Researcher: The target is a DUF2750 domain-containing protein from Flavobacteriaceae: MIKNFIKKIIKNDSVYIIEYKDEIAIAESLLFKTDANKPVNVVCFWSDKEQAMKCCNEIWKNYKPNEVCIATFIEDYLVNIYNESFIVGIDFNEKIEGIEADPLDVISELIKELKKHNINLELEYFKNLTDLENQLQKLL

The starting minibinder is: MSREMIKAVFKVYEEELKDSDPALLFAAQLLLGFARKRGLGAETPEDYRRILRENKEEILAEMEAIKRIHKEELRERRQ

Predicted complex (target, then binder):
């Protein structure tokens, strides 16, 4: 499941979020809780715009899909999600159910797939994919 | 915040921790968040340098806490 998501977003150089007034959609984890027994926040991403649009109901009624390129997904979203101790929601359905993943695992799978296809992703903050991979390894 | 300011803050973090081998980008993003969450009003790269120097132990402890949460609480619970 996560591999299919990774392959699709790399192919399209895009991942989707839904936002309302600069606030990204956040859900509560079904799998993880903090030490204080509070739910872990899940930042939601979709490989398909139409699937993201189906989630713009009820609590996310006023939210709209926005496209994010893979470099920004890594450097701005996944890194920040790690630092907030949040997790990634992947391709949630309209019932807010789907795969939950560690942001570091998502970065790791992205690097693996990009290298497999010899894609030289241009990064703004990391020097290159090797630099990203080296820094990631210090956290694993 | 502008892309140029973000890069300047990353350079500040790199300069201040040049004798260690941290996950530099991850740590620099933490510094940006640290200042924002506490309302410290940082406007220049030197503001972030001062914040890092004045709060170094707390920032490093937060980095370790985040790493511990991911290693011990999130990854192990999903085995």
């Amino acid at each position: 499941m996560i591999k299919n998501f990774i392959k699709k977003i790399i192919k399209n150089d895009s991942v989707y979020i839904i936002e309302y007034k600069d606030e990204i959609a956040i859900a509560e984890s079904l799998l993880f809780k903090t030490d204080a027994n509070k739910p872990v926040n899940v930042v939601c991403f979709w490989s398909d715009k139409e699937q993201a649009m189906k989630c713009c109901n009820e609590i996310w009624k006023n939210y709209k899909p926005n496209e994010v390129c893979i470099a920004t997904f890594i450097e701005d979203y996944l890194v920040n999600i790690y630092n907030e101790s949040f997790i990634v929601g992947i391709d949630f359905n309209e019932k807010i159910e789907g795969i939950e993943a560690d942001p570091l695992d998502v970065i790791s799978e992205l690097i693996k797939e990009l290298k497999k296809h010899n894609i030289n992703l241009e990064l703004e903050y990391f020097k290159n994919l090797t630099d990203l991979e080296n820094q990631l390894q210090k956290l694993l | 915040m502008s892309r140029e300011m973000i890069k300047a803050v990353f350079k500040v973090y790199e300069e201040e921790l040049k004798d260690s081998d941290p996950a530099l980008l991850f740590a620099a993003q933490l510094l940006l968040g640290f200042a924002r969450k506490r309302g410290l009003g940082a406007e220049t790269p030197e503001d972030y340098r001062r914040i890092l120097r004045e709060n170094k132990e707390e920032i490093l402890a937060e980095m370790e806490a985040i790493k511990r949460i991911h290693k011990e609480e999130l990854r192990e619970r999903r085995q």

Where do they meet?

Modeller: The binder's first helix lies against target E124 and Y125. Its second sets F26 in a largely hydrophobic pocket, and its third runs past target Y82 toward the loops bearing F32 and D102. All structures and binding outcomes here are computed, not measured.

Researcher: Taking the start as the baseline, what does D21N do? This binder loop aspartate has no steady partner.

Modeller: The variant scores about level, so D21 stays. The asparagine hydrogen-bonds to target K138, without evident benefit.

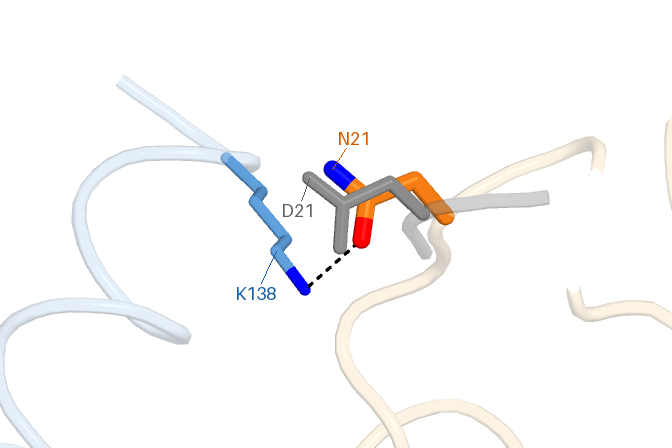
D21N beside target K138, with the old side chain gray, the new one orange and the target blue. Each close-up shows one of several predicted models, with close polar atoms joined by dashes; the text goes by what most predictions agree on, which may be fewer bonds.

Researcher: And H70M? This third-helix histidine touches target Y82 and hydrogen-bonds to D102.

Modeller: It is predicted to bind far more weakly and is dropped. The binder cannot be placed reliably, perhaps because methionine lacks both the ring and its hydrogen-bond donor.

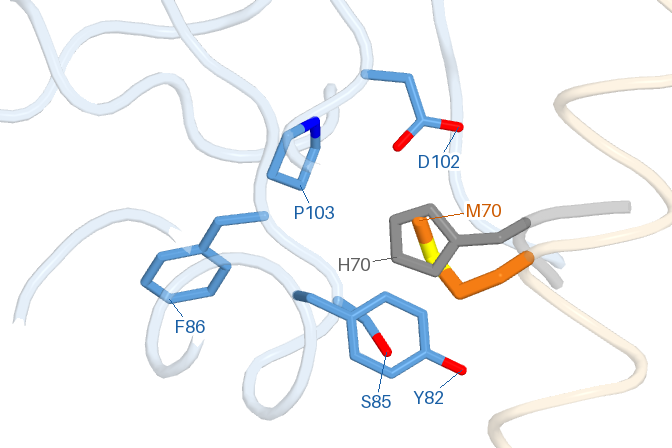
H70M with target Y82 and D102.

Researcher: What about L25V, in the second helix? The leucine meets target Y125 and F126, and its backbone bonds to Q135.

Modeller: That scores far above the baseline and replaces it. Valine keeps those contacts and also rests against Q135, while binder K67 gains a hydrogen bond to the target's K138 backbone. A shorter side chain may let the helix seat better.

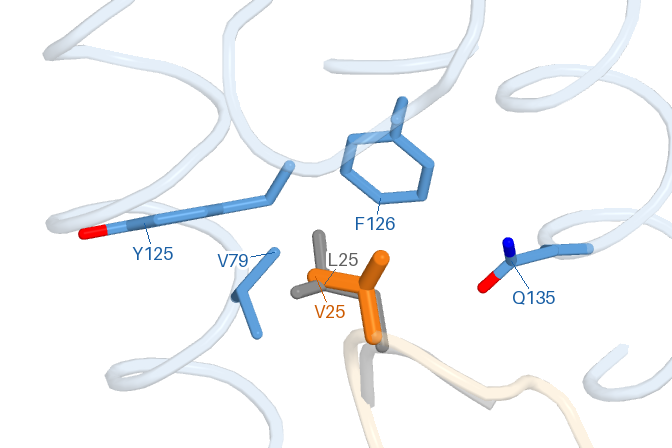
L25V with target Y125, F126 and Q135.

Researcher: Suppose K67W, E73K and R78K come together in the third helix. The original residues touch target K138 and L139, D35, and F32, respectively.

Modeller: Predicted binding is much weaker, and none is kept. No dependable arrangement emerges. Bulky tryptophan might outweigh any relief of repulsion near target D35, but the substitutions cannot be separated.

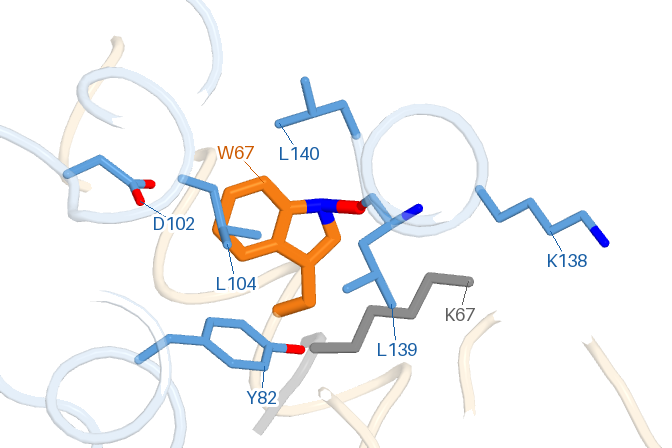
K67W with target K138 and L139.

Researcher: How does F26D fare? The ring sits among target V79, Y82, L104, I107, F126 and L139.

Modeller: Far below the baseline, so F26 stays. The binder's placement becomes uncertain, probably because burying a charge in a hydrophobic pocket is costly.

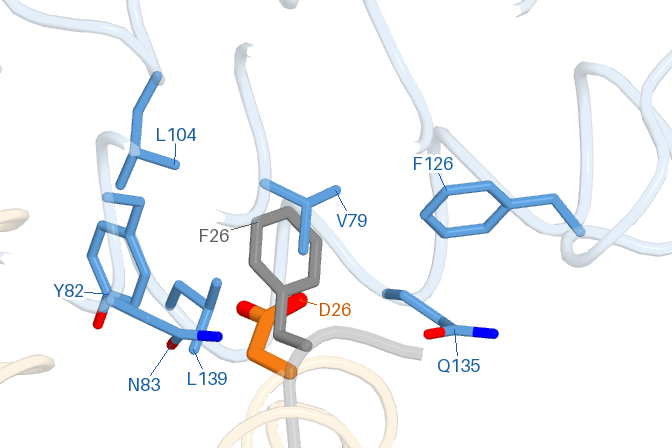
F26D laid onto the earlier design's pose, with target V79, Y82 and L104.

Researcher: Consider I69E, H70Y and R78G. Binder I69 touches target S85, H70 meets Y82, S85, D102 and P103, and R78 touches F32.

Modeller: There is little predicted change, and the baseline stands. Glutamate hydrogen-bonds to target S85, tyrosine bonds to the backbone of I81 and F86, and glycine loses F32. Tyrosine may be a workable replacement ring, though gains and losses could be cancelling.

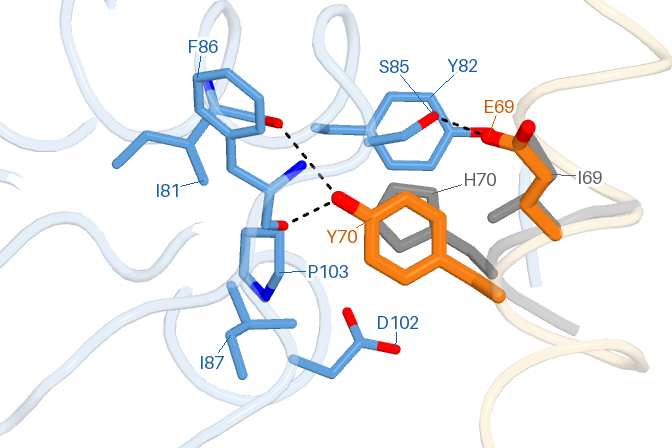
H70Y and I69E with target I81, S85 and F86.

Researcher: And R77Q? Near the binder's end, the arginine touches target K33 and bonds to the T34 backbone.

Modeller: It scores about the same and is left out. Glutamine reaches target F32 and the K33 backbone instead, apparently an even trade.

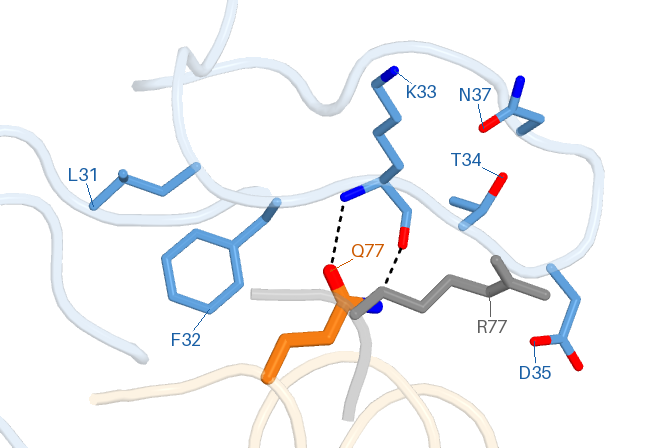
R77Q with target F32, K33 and T34.

Researcher: In the first helix, R3 forms salt bridges with target D76 and E124 and a hydrogen bond with Y125. What about R3N?

Modeller: Predicted binding hardly moves, so R3 remains. Asparagine still touches E124 and bonds to Y125, suggesting those salt bridges add little.

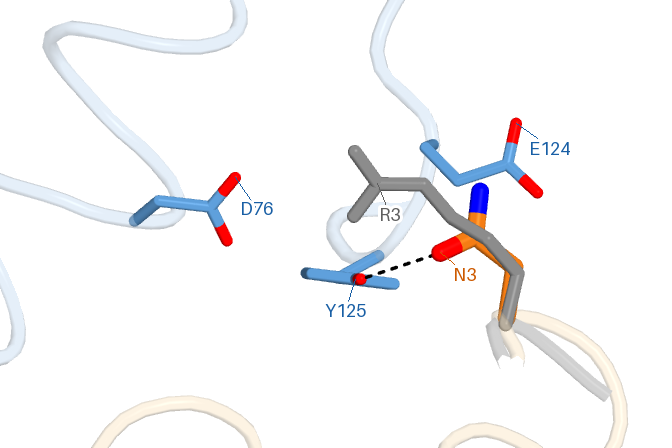
R3N with target D76, E124 and Y125.

Researcher: L24 opens the second helix, its backbone bonded to target Q135. What does L24N do?

Modeller: The variant is predicted to bind more weakly and is set aside. Asparagine only grazes Q135, and binder P22 loses its backbone bond to target K138. Leucine may help hold this turn in shape.

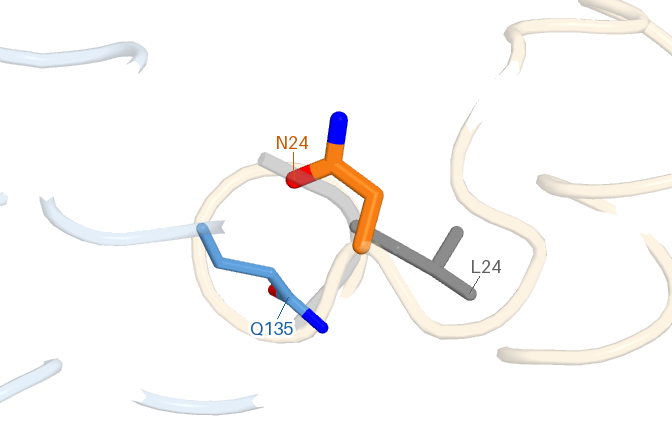
L24N beside target Q135.

Researcher: What of L24Q, I66Y and H70R together? Binder L24 bonds to target Q135, I66 touches Y82 and N83, and H70 bonds to Y82 and D102.

Modeller: They score far below the baseline and are discarded. With no trustworthy complex to inspect, crowding around target Y82 is only a guess, and no single substitution can be blamed.

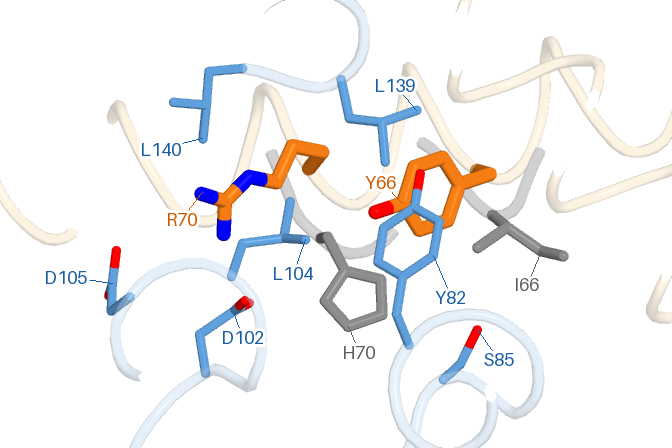
H70R and I66Y laid onto the earlier design's pose, with target Y82 and D102.

Researcher: And F10I, where the first helix leans on target Y125?

Modeller: It is predicted to bind more tightly and becomes the baseline. Isoleucine touches the same tyrosine, so the contacts do not explain the gain.

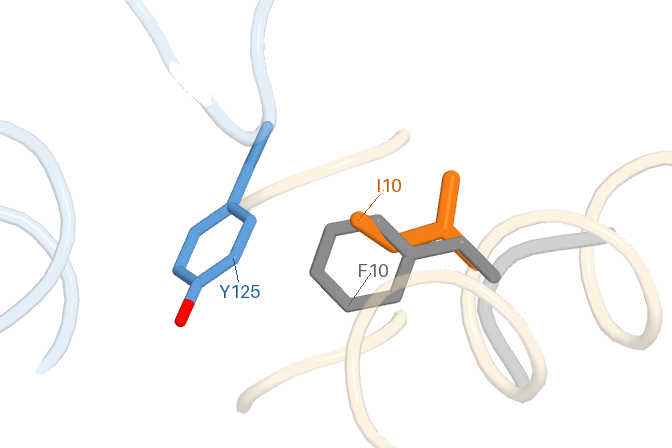
F10I beside target Y125.

Researcher: How about Y13V, L32I and L74F? Binder Y13 and L32 have no lasting target contact, while third-helix L74 meets target F32 and I87.

Modeller: This variant scores above the baseline, and all three carry forward. Phenylalanine additionally reaches target V40, S85 and D102. Binder H70 and R75 also settle against D102, although Q29 and K71 lose hydrogen bonds to the target backbone. Better filling by the ring is plausible, but its effect is not isolated.

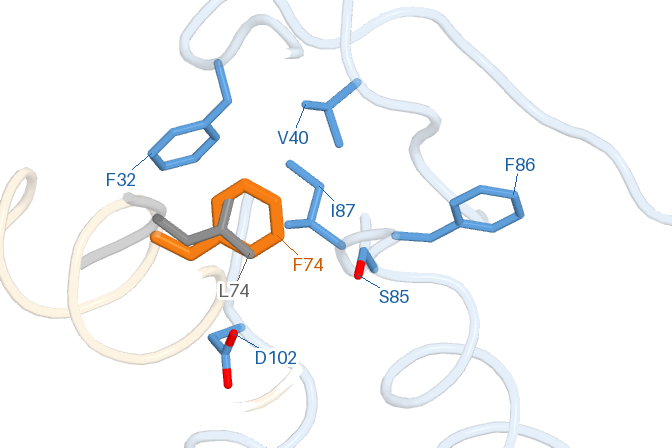
L74F with target F32, V40, S85, I87 and D102.

Researcher: What happens with L30F? This second-helix leucine touches target N83.

Modeller: It roughly ties with the baseline, which stays. The ring finds only N83, and a salt bridge gained between binder R78 and target D105 brings no clear advantage.

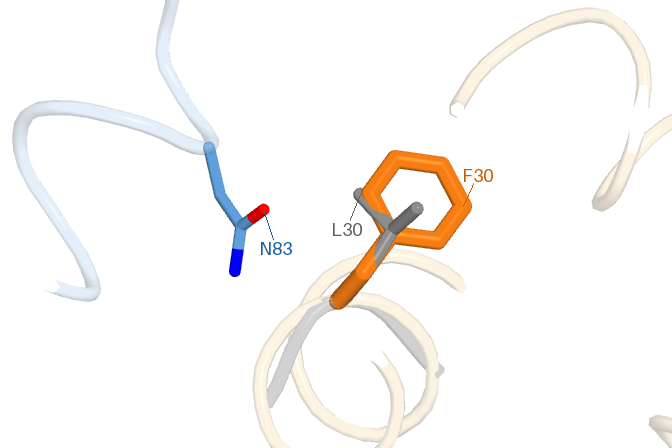
L30F beside target N83.

Researcher: Take I10W, P22D and F26K. Binder I10 touches target Y125, the P22 backbone bonds to target K138, and F26 fills the pocket.

Modeller: Much weaker binding is predicted, so none is adopted. Tryptophan adds target F126, but aspartate merely brushes K138, which binder D21 no longer bonds to. Lysine keeps the backbone bond to target N83, yet of the pocket contacts only Y82 survives. Lost pocket packing would agree with F26D, though the other substitutions may contribute.

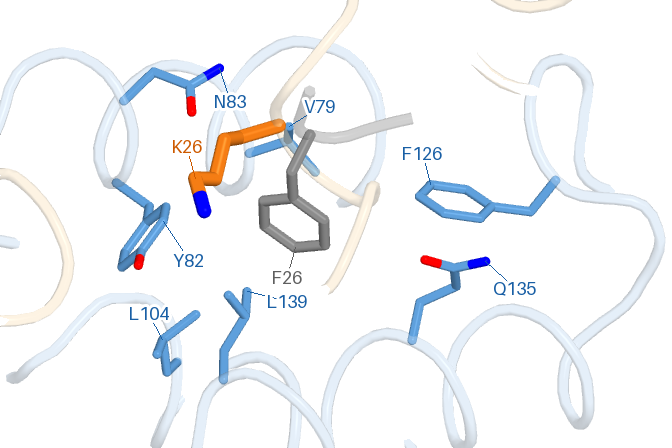
F26K with target V79, Y82, N83 and L104.

Researcher: And F74Y? The ring lies among target F32, V40, S85, I87 and D102.

Modeller: The prediction is essentially unchanged, and F74 is retained. Tyrosine keeps those neighbours and hydrogen-bonds to the S85 backbone, which may just repay the cost of taking its hydroxyl out of water.

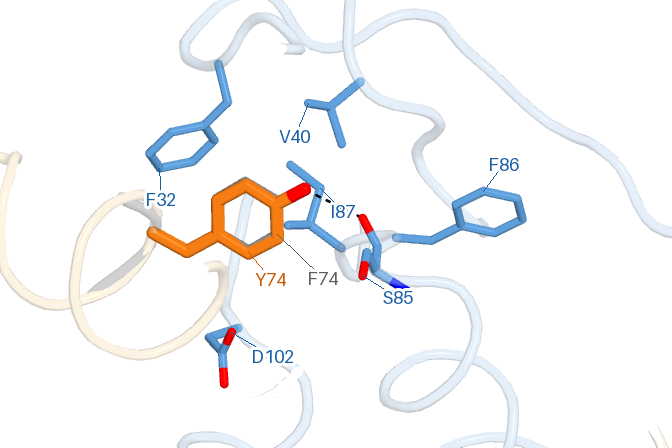
F74Y with target F32, S85 and I87.

Researcher: What about K7H? This first-helix lysine touches target Y125 and forms a salt bridge with E124.

Modeller: It scores alongside the baseline, so K7 stays. Histidine keeps Y125 and hydrogen-bonds to E124, perhaps compensating for the salt bridge.

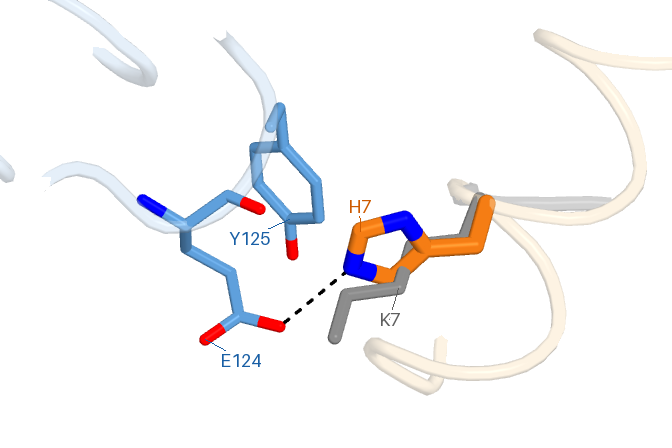
K7H with target E124 and Y125.

Researcher: Which design ranks best overall?

Modeller: The one carrying F10I, Y13V, L25V, L32I and L74F. Its modelled interface is confident, and it is predicted to bind far more tightly than the start: MSREMIKAVIKVVEEELKDSDPALVFAAQLLIGFARKRGLGAETPEDYRRILRENKEEILAEMEAIKRIHKEEFRERRQ

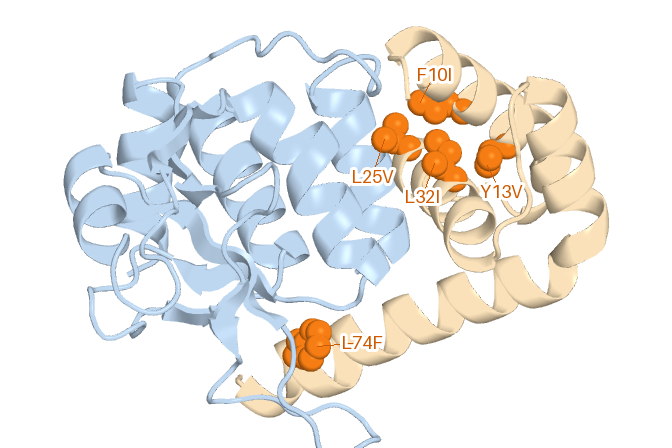
The final complex, with the target pale blue, the binder pale orange and side chains that differ from the start as orange spheres.

Researcher: So what does this target want from a binder?

Modeller: The predictions favor phenylalanine at binder position 26, filling the hydrophobic pocket, and a hydrogen-bonding ring such as histidine at 70, beside target Y82 and D102. Near target Y125 they prefer compact, branched hydrophobics: valine at 25 and isoleucine at 10. An aromatic at 74 appears to suit the patch around target F32 and I87, though that gain comes with other substitutions. Binder positions 3, 7 and 77 tolerate the polar replacements tried, and an extra hydrogen bond alone promises little. The predictions argue against a charge at 26, methionine at 70 and asparagine in place of L24.